Substitutions in a minibinder against a bacterial cupin domain

The target is a bacterial Cupin type-2 domain-containing protein.

Target sequence: MSWSLIWSTPRDVNIEQTLTDAEPVTEETTVFPAPGETRFLTLTIPPDTWAERAGFNPEAAGTEIAEQMPDMADSFSTYGSPLHRSDSIDYAIVLDGEATLVLEDDVRVTLRQHDVVVQAGTVHGWVNAGERPATIAFVLTGAERKNH

Starting minibinder sequence: SVEIADGITVDTNEDTGNITVIIDPSVFTEEGQEITIEVPAGVTVTVVAEKFDPDANILRVEPKADDESYIPRQIFVFHSDGTPEYIFIIEKI

This is the structural model for those sequences.
Amino acid sequence: MSWSLIWSTPRDVNIEQTLTDAEPVTEETTVFPAPGETRFLTLTIPPDTWAERAGFNPEAAGTEIAEQMPDMADSFSTYGSPLHRSDSIDYAIVLDGEATLVLEDDVRVTLRQHDVVVQAGTVHGWVNAGERPATIAFVLTGAERKNH
Amino acid sequence: SVEIADGITVDTNEDTGNITVIIDPSVFTEEGQEITIEVPAGVTVTVVAEKFDPDANILRVEPKADDESYIPRQIFVFHSDGTPEYIFIIEKI
């Protein structure tokens, strides 16, 4: 599994500030946005069958996720990886391949190239039940959760 | 999971109390249409077609639970062939 954080905006941004004041993405930039922030990223998910052939270990995979996305680690622990939750409105589009959106109670939605998902602070996960890598683009907009 | 009406299924997470409702968009046929769903635990969920324009392939729905302990969350899927899927997680808080 690989990912790229492409862009990040702070809560109070204007057009002129995006190019001159600071690097938009640094080592300190979190994947989960704070309220009013945005994140633009891509995620490439290898097929689950590749993990099965390599002797998949859920504990080792959880450690790798935490190392790659350290600000997400508590959420993965709370809901059981790959399930997680963030205080955000999430836009997702499948750029390539086929991905599976996993919800609570093993509810699954198969997504093909160019399919779009909008989610508002739900517990969910992304897996690949297909035979080749899937790439998904995300825009996350940080939002307040009124009812926890 | 239980299909409680044509195109409406309900599943309850026994560990969390959260309720997943999946509604086939074809159950909506006009703007302002309301669908009332009684889910386990005696909670009533009302889903309203806030916008409906089949010529423009528009259907927007809004869920509401009648119990403050249950908060609807929404997942909208828009397939590239223009078909939508609507999934609601009614979270118990």

Every structure and every effect on binding described here is computed rather than measured.

The first candidate, binder substitution Glu91Trp, is set against the starting design, and its predicted binding is inferior. Glu91, on strand 9, forms a salt bridge with target Arg85, whereas the tryptophan variant cannot be placed reliably on the target. Lost charge pairing or added bulk may be responsible. The starting design remains the parent sequence, the best design so far.

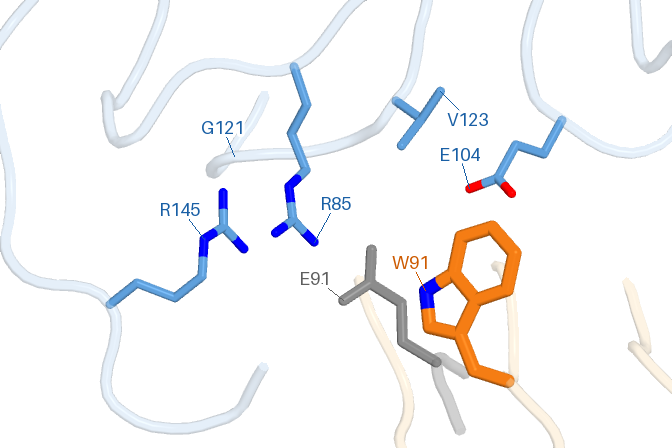
Glu91Trp with target Arg85, Glu104 and Arg145, showing the old side chain in gray, the new in orange and target residues in blue. These views use one predicted model apiece and draw its polar contacts as dashes; only those that persist from model to model count as bonds in the text.

As a variant of the parent sequence, Asn18Tyr is predicted to be a weaker binder. Asn18, on strand 3, hydrogen-bonds to target Glu104. With tyrosine the binding mode becomes uncertain, perhaps because the ring cannot fit where a small amide does.

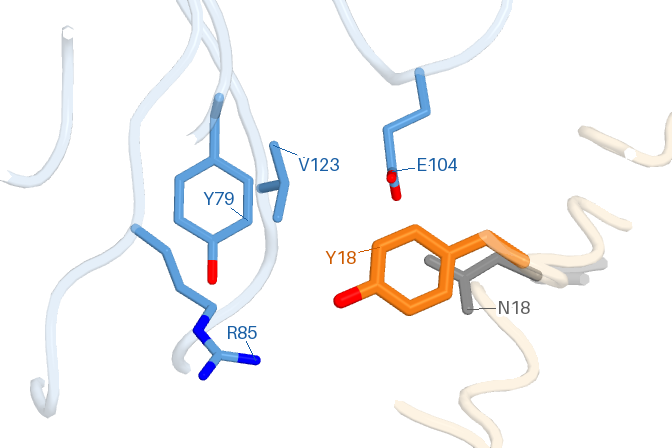
Asn18Tyr with target Tyr79, Arg85, Glu104 and Val123.

The Asp11Ser variant is expected to bind more strongly than the parent sequence. Asp11, on strand 2, lies against target Asp105, bringing negative charges together. Serine keeps the contact and adds a hydrogen bond, plausibly turning repulsion into attraction. Ser11 is carried forward.

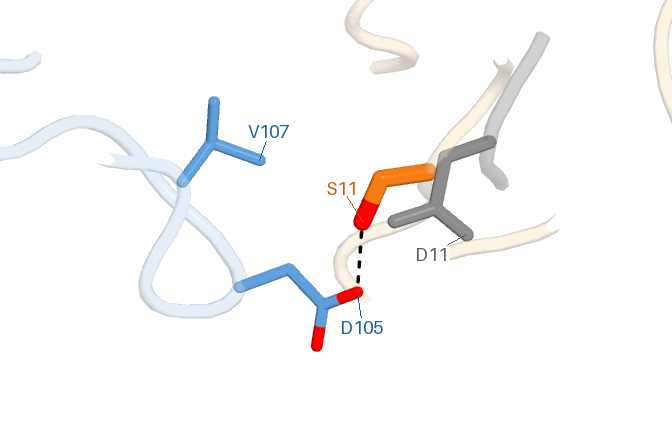
Asp11Ser with target Asp105 and Val107.

When Asn18Ser/Ile22Tyr/Arg73Trp/Glu91Met is compared with the parent sequence, its computed binding is far inferior. In the parent, Asn18 hydrogen-bonds to target Glu104, Ile22 grazes target Val107, Arg73 rests on target Thr122, and Glu91 pairs with target Arg85 and Arg145. The candidate yields no dependable complex, and no single substitution can be blamed.

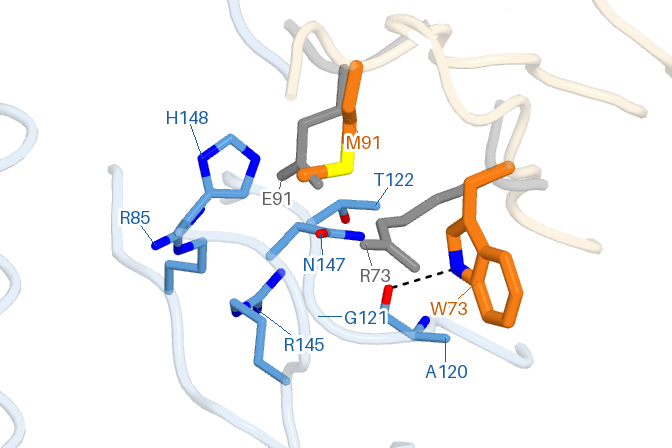
Arg73Trp/Glu91Met with target Arg85, Thr122, Arg145 and Asn147.

Gln74Leu is modelled as a stronger binder than the parent sequence. In the parent, this loop glutamine only brushes target Val118, while leucine makes a main-chain hydrogen bond with target Ala120, one also present in the starting design. Since that bond involves no side-chain atoms, leucine may help by favoring a suitable loop conformation. Leu74 is retained.

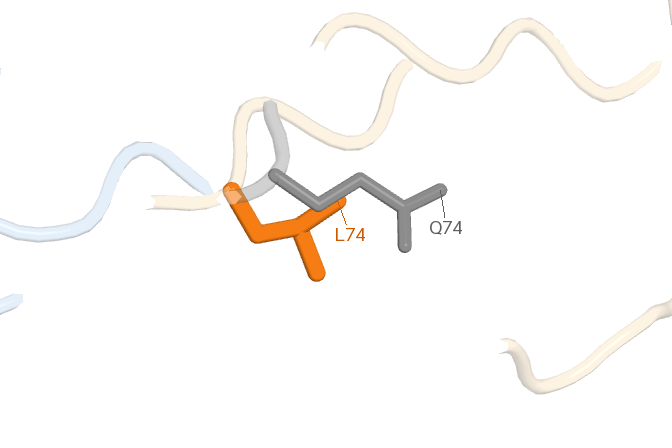
Gln74Leu, with no target residue near enough to draw.

The Pro84Gln variant is expected to bind on par with the parent sequence. Neither residue makes lasting contact with the target from this loop, consistent with a neutral exchange. Proline stays.

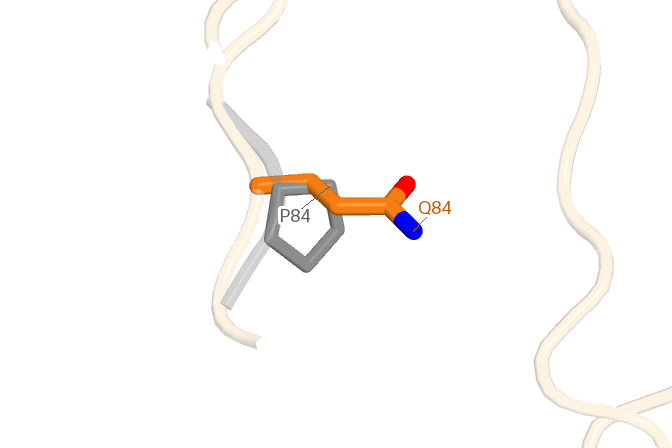
Pro84Gln, with no target residue within drawing range.

Set against the parent sequence, Phe78Leu is indistinguishable in predicted binding. Either residue, on strand 8, pairs its backbone with that of target Val116, an interaction that needs no aromatic ring. The parent is unchanged.

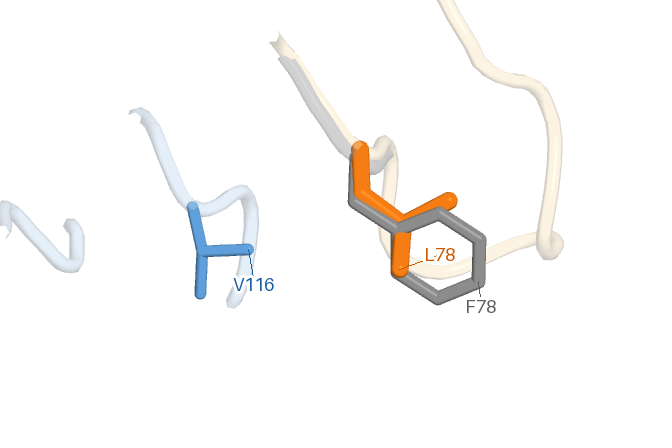
Phe78Leu with target Val116.

As a variant of the parent sequence, Ile89Thr is computed to be an equally effective binder. Both side chains lean on target Thr122 from strand 9, and their shared beta-branched shape may be enough for this contact. Isoleucine stays.

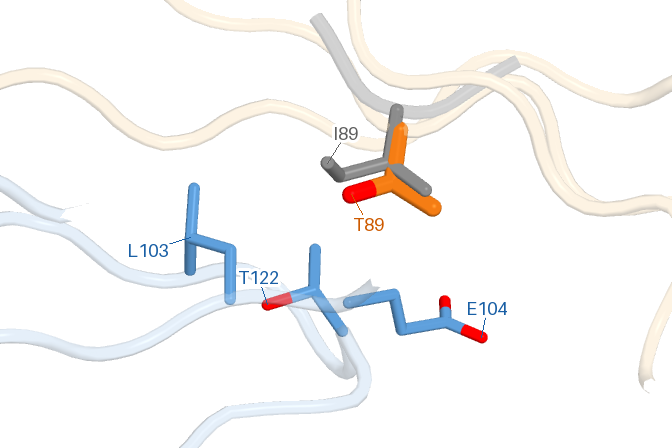
Ile89Thr with target Leu103, Glu104 and Thr122.

The Val21Ile/Glu91Asn variant is expected to show stronger binding than the parent sequence. Binder position 21 has no persistent target contact before or after. Position 91 exchanges salt bridges with target Arg85 and Arg145 for a hydrogen bond to target Glu104. Meanwhile, binder Asn13 shifts from target Glu104 to Asp105, binder Ser11 loses its hydrogen bond to that aspartate, and binder Arg73 approaches target Arg85. The gain could reflect this rearranged polar network or altered packing within the binder. Both substitutions are carried forward.

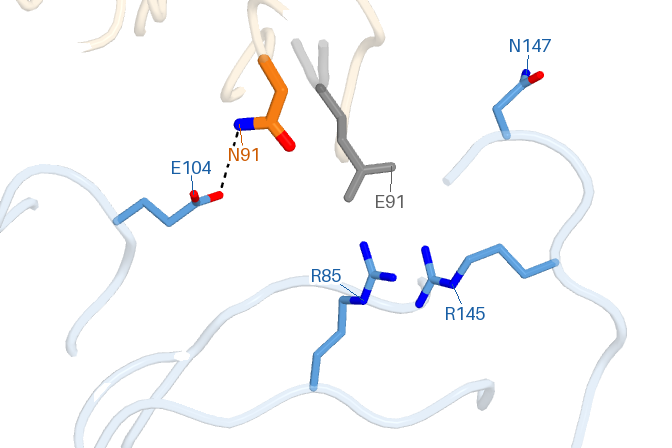
Glu91Asn with target Arg85, Glu104, Arg145 and Asn147.

Asn13Val is set against the new parent sequence, and its predicted binding is far inferior. Asn13, on strand 2, both touches and hydrogen-bonds to target Asp105. Valine still touches it but has no side-chain donor, which suggests that this carboxylate needs a polar partner.

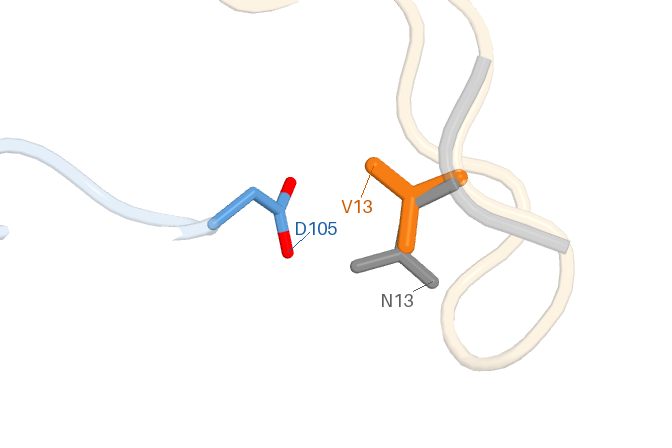
Asn13Val with target Asp105.

Tried again in the present parent sequence, Phe78Leu is now modelled as a weaker binder. Leucine keeps the backbone bond to target Val116 and even packs against it. However, binder Val77 loses contact with target Val109, and binder Ser80 loses hydrogen bonds to target Gln113 and Asp115. The effect of this substitution apparently depends on the surrounding sequence and on how its neighbors settle.

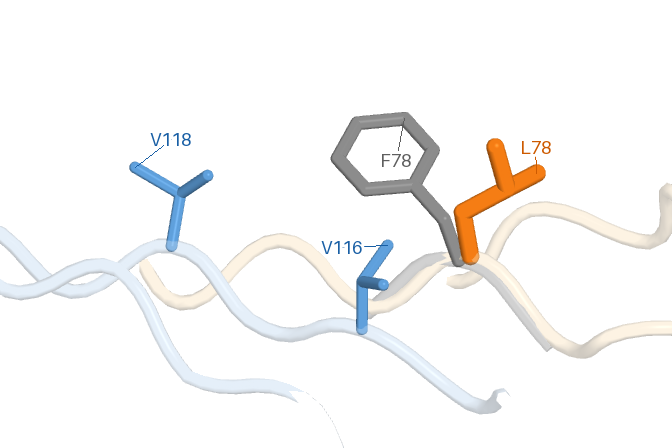
Phe78Leu with target Val116 and Val118.

The Arg73Glu variant is expected to bind much more weakly than the parent sequence. Loop residue Arg73 sits near the like charges of target Arg85 and Arg145, but hydrogen-bonds to the backbone of target Asn147. Glutamate gains a salt bridge with Arg145 and forfeits that bond. Among other shifts, binder Asn13 leaves target Asp105 and binder Val77 leaves target Val109. These losses seem to outweigh the improved charge match.

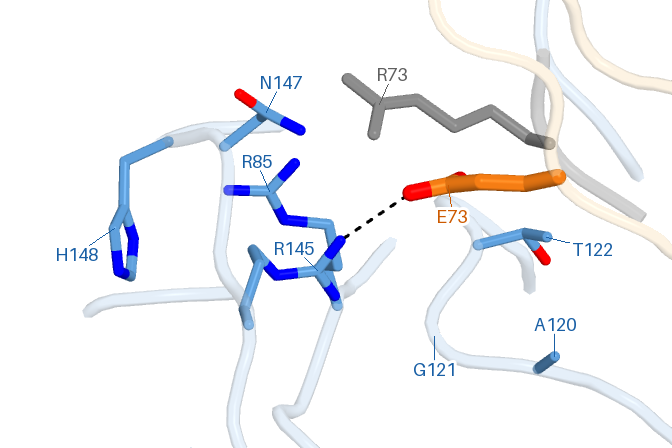
Arg73Glu with target Arg85, Thr122, Arg145 and Asn147.

Compared with the parent sequence, Ile71Ala has far inferior computed binding. Ile71, on strand 7, packs against target Asn147, which alanine scarcely reaches. Binder Ile93 picks up contact with that asparagine, but apparently cannot replace the missing bulk.

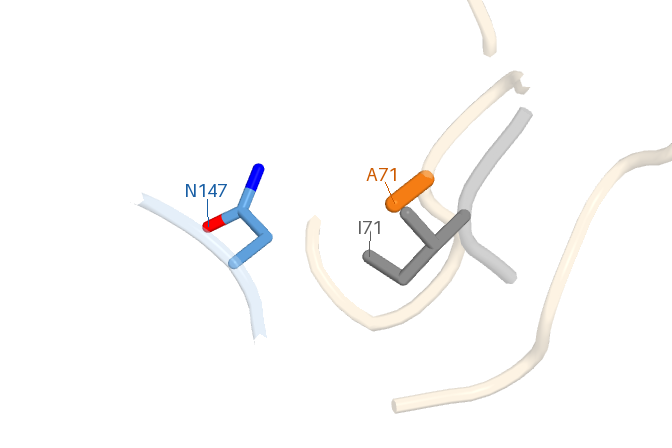
Ile71Ala with target Asn147.

As a variant of the parent sequence, Phe76Val is predicted to be a much weaker binder. Phe76, on strand 8, engages target Val118 through both a backbone hydrogen bond and packing. Valine preserves only the hydrogen bond, and binder Ser80 also loses its bond to the backbone of target Gln113. The ring probably supplies hydrophobic coverage that a short side chain cannot.

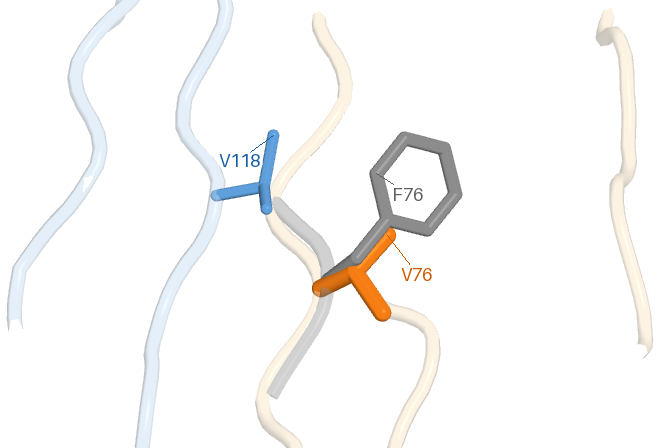
Phe76Val with target Val118.

The Leu74Tyr variant is expected to bind about as well as the parent sequence. Tyrosine keeps the backbone bond to target Ala120 and adds packing against target Gln119 and Ala120, but binder Phe76 no longer packs against target Val118. Gain and loss may cancel, and leucine stays.

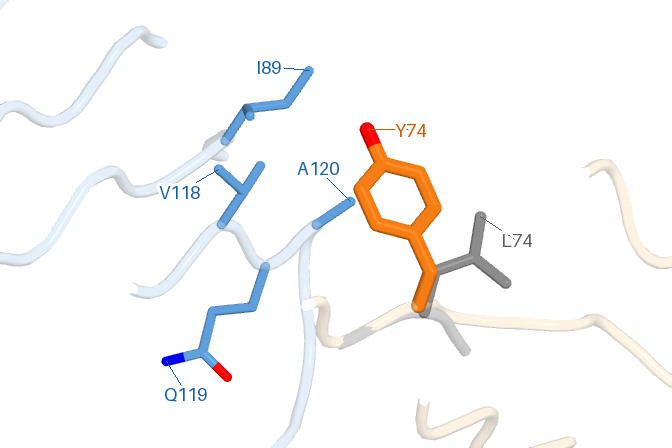
Leu74Tyr with target Ile89, Val118, Gln119 and Ala120.

Ser69Asp/Asn91Glu is set against the parent sequence, and its predicted binding is indistinguishable. Loop position 69 makes no sustained target contact in either form. Glu91 recovers the salt bridges with target Arg85 and Arg145 in place of the hydrogen bond to target Glu104, while binder Asn13 moves from target Asp105 back to Glu104. The two polar arrangements appear comparable, which cautions against crediting Asn91 alone for the earlier gain. Neither substitution is kept.

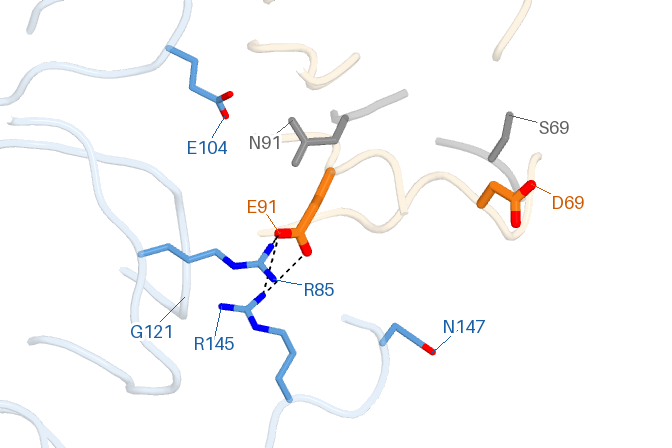
Ser69Asp/Asn91Glu with target Arg85, Glu104 and Arg145.

Ser26Asp/Val39Ser/Ala56Gly/Phe78Ala is modelled as a stronger binder than the parent sequence. Positions 26, 39 and 56 have no stable target contacts, and Ala78 keeps the backbone bond to target Val116. Elsewhere, binder Asn18 gains a hydrogen bond to target Glu104, and binder Leu74 and Ile87 settle against target Ala120 and Val107, respectively. Contacts with target Val109, Gln113 and Gln119 are lost. A smaller residue at 78 may let the strand reseat, but no substitution is isolated and the contacts do not settle the cause. All four are carried forward.

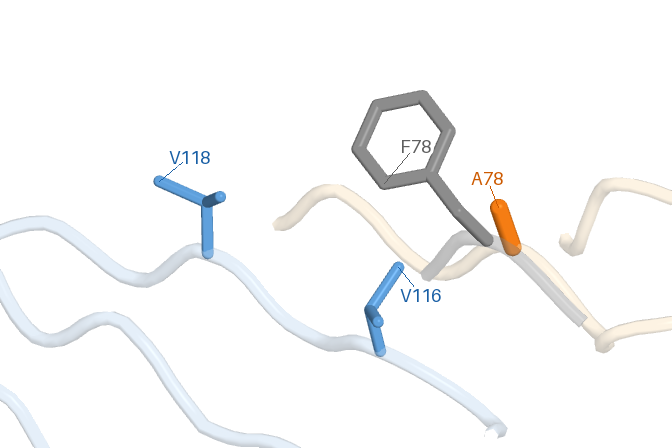
Phe78Ala with target Val116 and Val118.

The Pro84Gln/Tyr86Asp variant is expected to show much weaker binding than the parent sequence. Neither position holds a target contact before or after, although packing shifts nearby: binder Ile87 moves from target Val107 to Leu103, and binder Leu74 stops packing against target Ala120. These changes do not clearly explain so large a loss. Pro84Gln alone is neutral in an earlier parent, so suspicion falls on Tyr86Asp, which might destabilize strand 9.

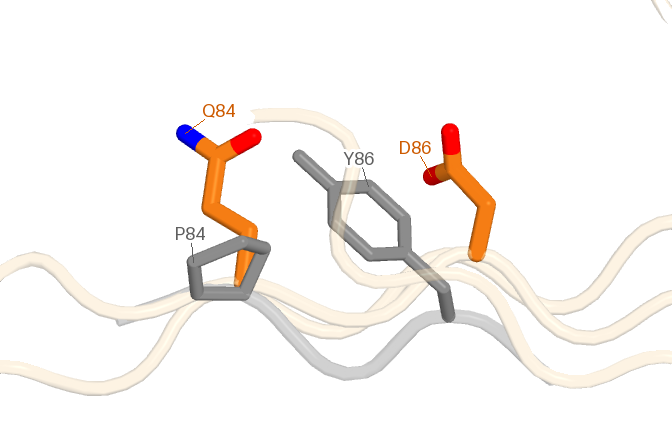
Pro84Gln/Tyr86Asp, with no target residue close enough to show.

The best design overall carries Asp11Ser/Val21Ile/Ser26Asp/Val39Ser/Ala56Gly/Gln74Leu/Phe78Ala/Glu91Asn. It is predicted to bind far better than the starting design, and its interface is modelled with confidence.

Final sequence: SVEIADGITVSTNEDTGNITIIIDPDVFTEEGQEITIESPAGVTVTVVAEKFDPDGNILRVEPKADDESYIPRLIFVAHSDGTPEYIFIINKI

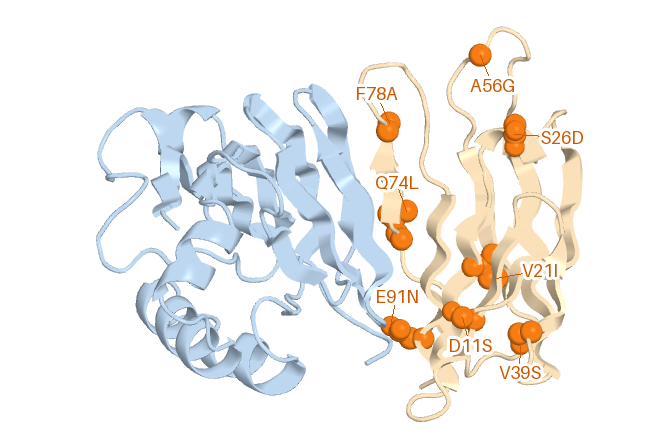
The final complex, with the target in pale blue, the binder in pale orange and side chains that differ from the start as orange spheres.

The predictions favor a binder whose backbone at positions 74, 76 and 78 pairs with target Ala120, Val118 and Val116. Leucine or tyrosine suits 74, the phenylalanine ring is strongly preferred to valine at 76, and alanine suffices at 78 in the final sequence. Hydrophobic side chains accompany this pairing, with binder Ile75 on target Leu103 and Thr122, Val77 on target Val117, and Ile87 on target Val107. At one end, binder His79 and Ser80 hydrogen-bond to target Asp115. At the other, target Asn147 is best served by the bulk of binder Ile71 and a hydrogen bond from binder Arg73.

Around target Glu104 and Asp105, the predictions favor small, neutral polar side chains on the binder: serine at 11 and asparagine at 13 and 18. Position 91 accepts asparagine, or glutamate directed at the target's arginines. They disfavor an acid at 11, valine at 13, large aromatics at 18 or 91, shortened side chains at 71 or 76, charge reversal at 73, and the Pro84Gln/Tyr86Asp pair.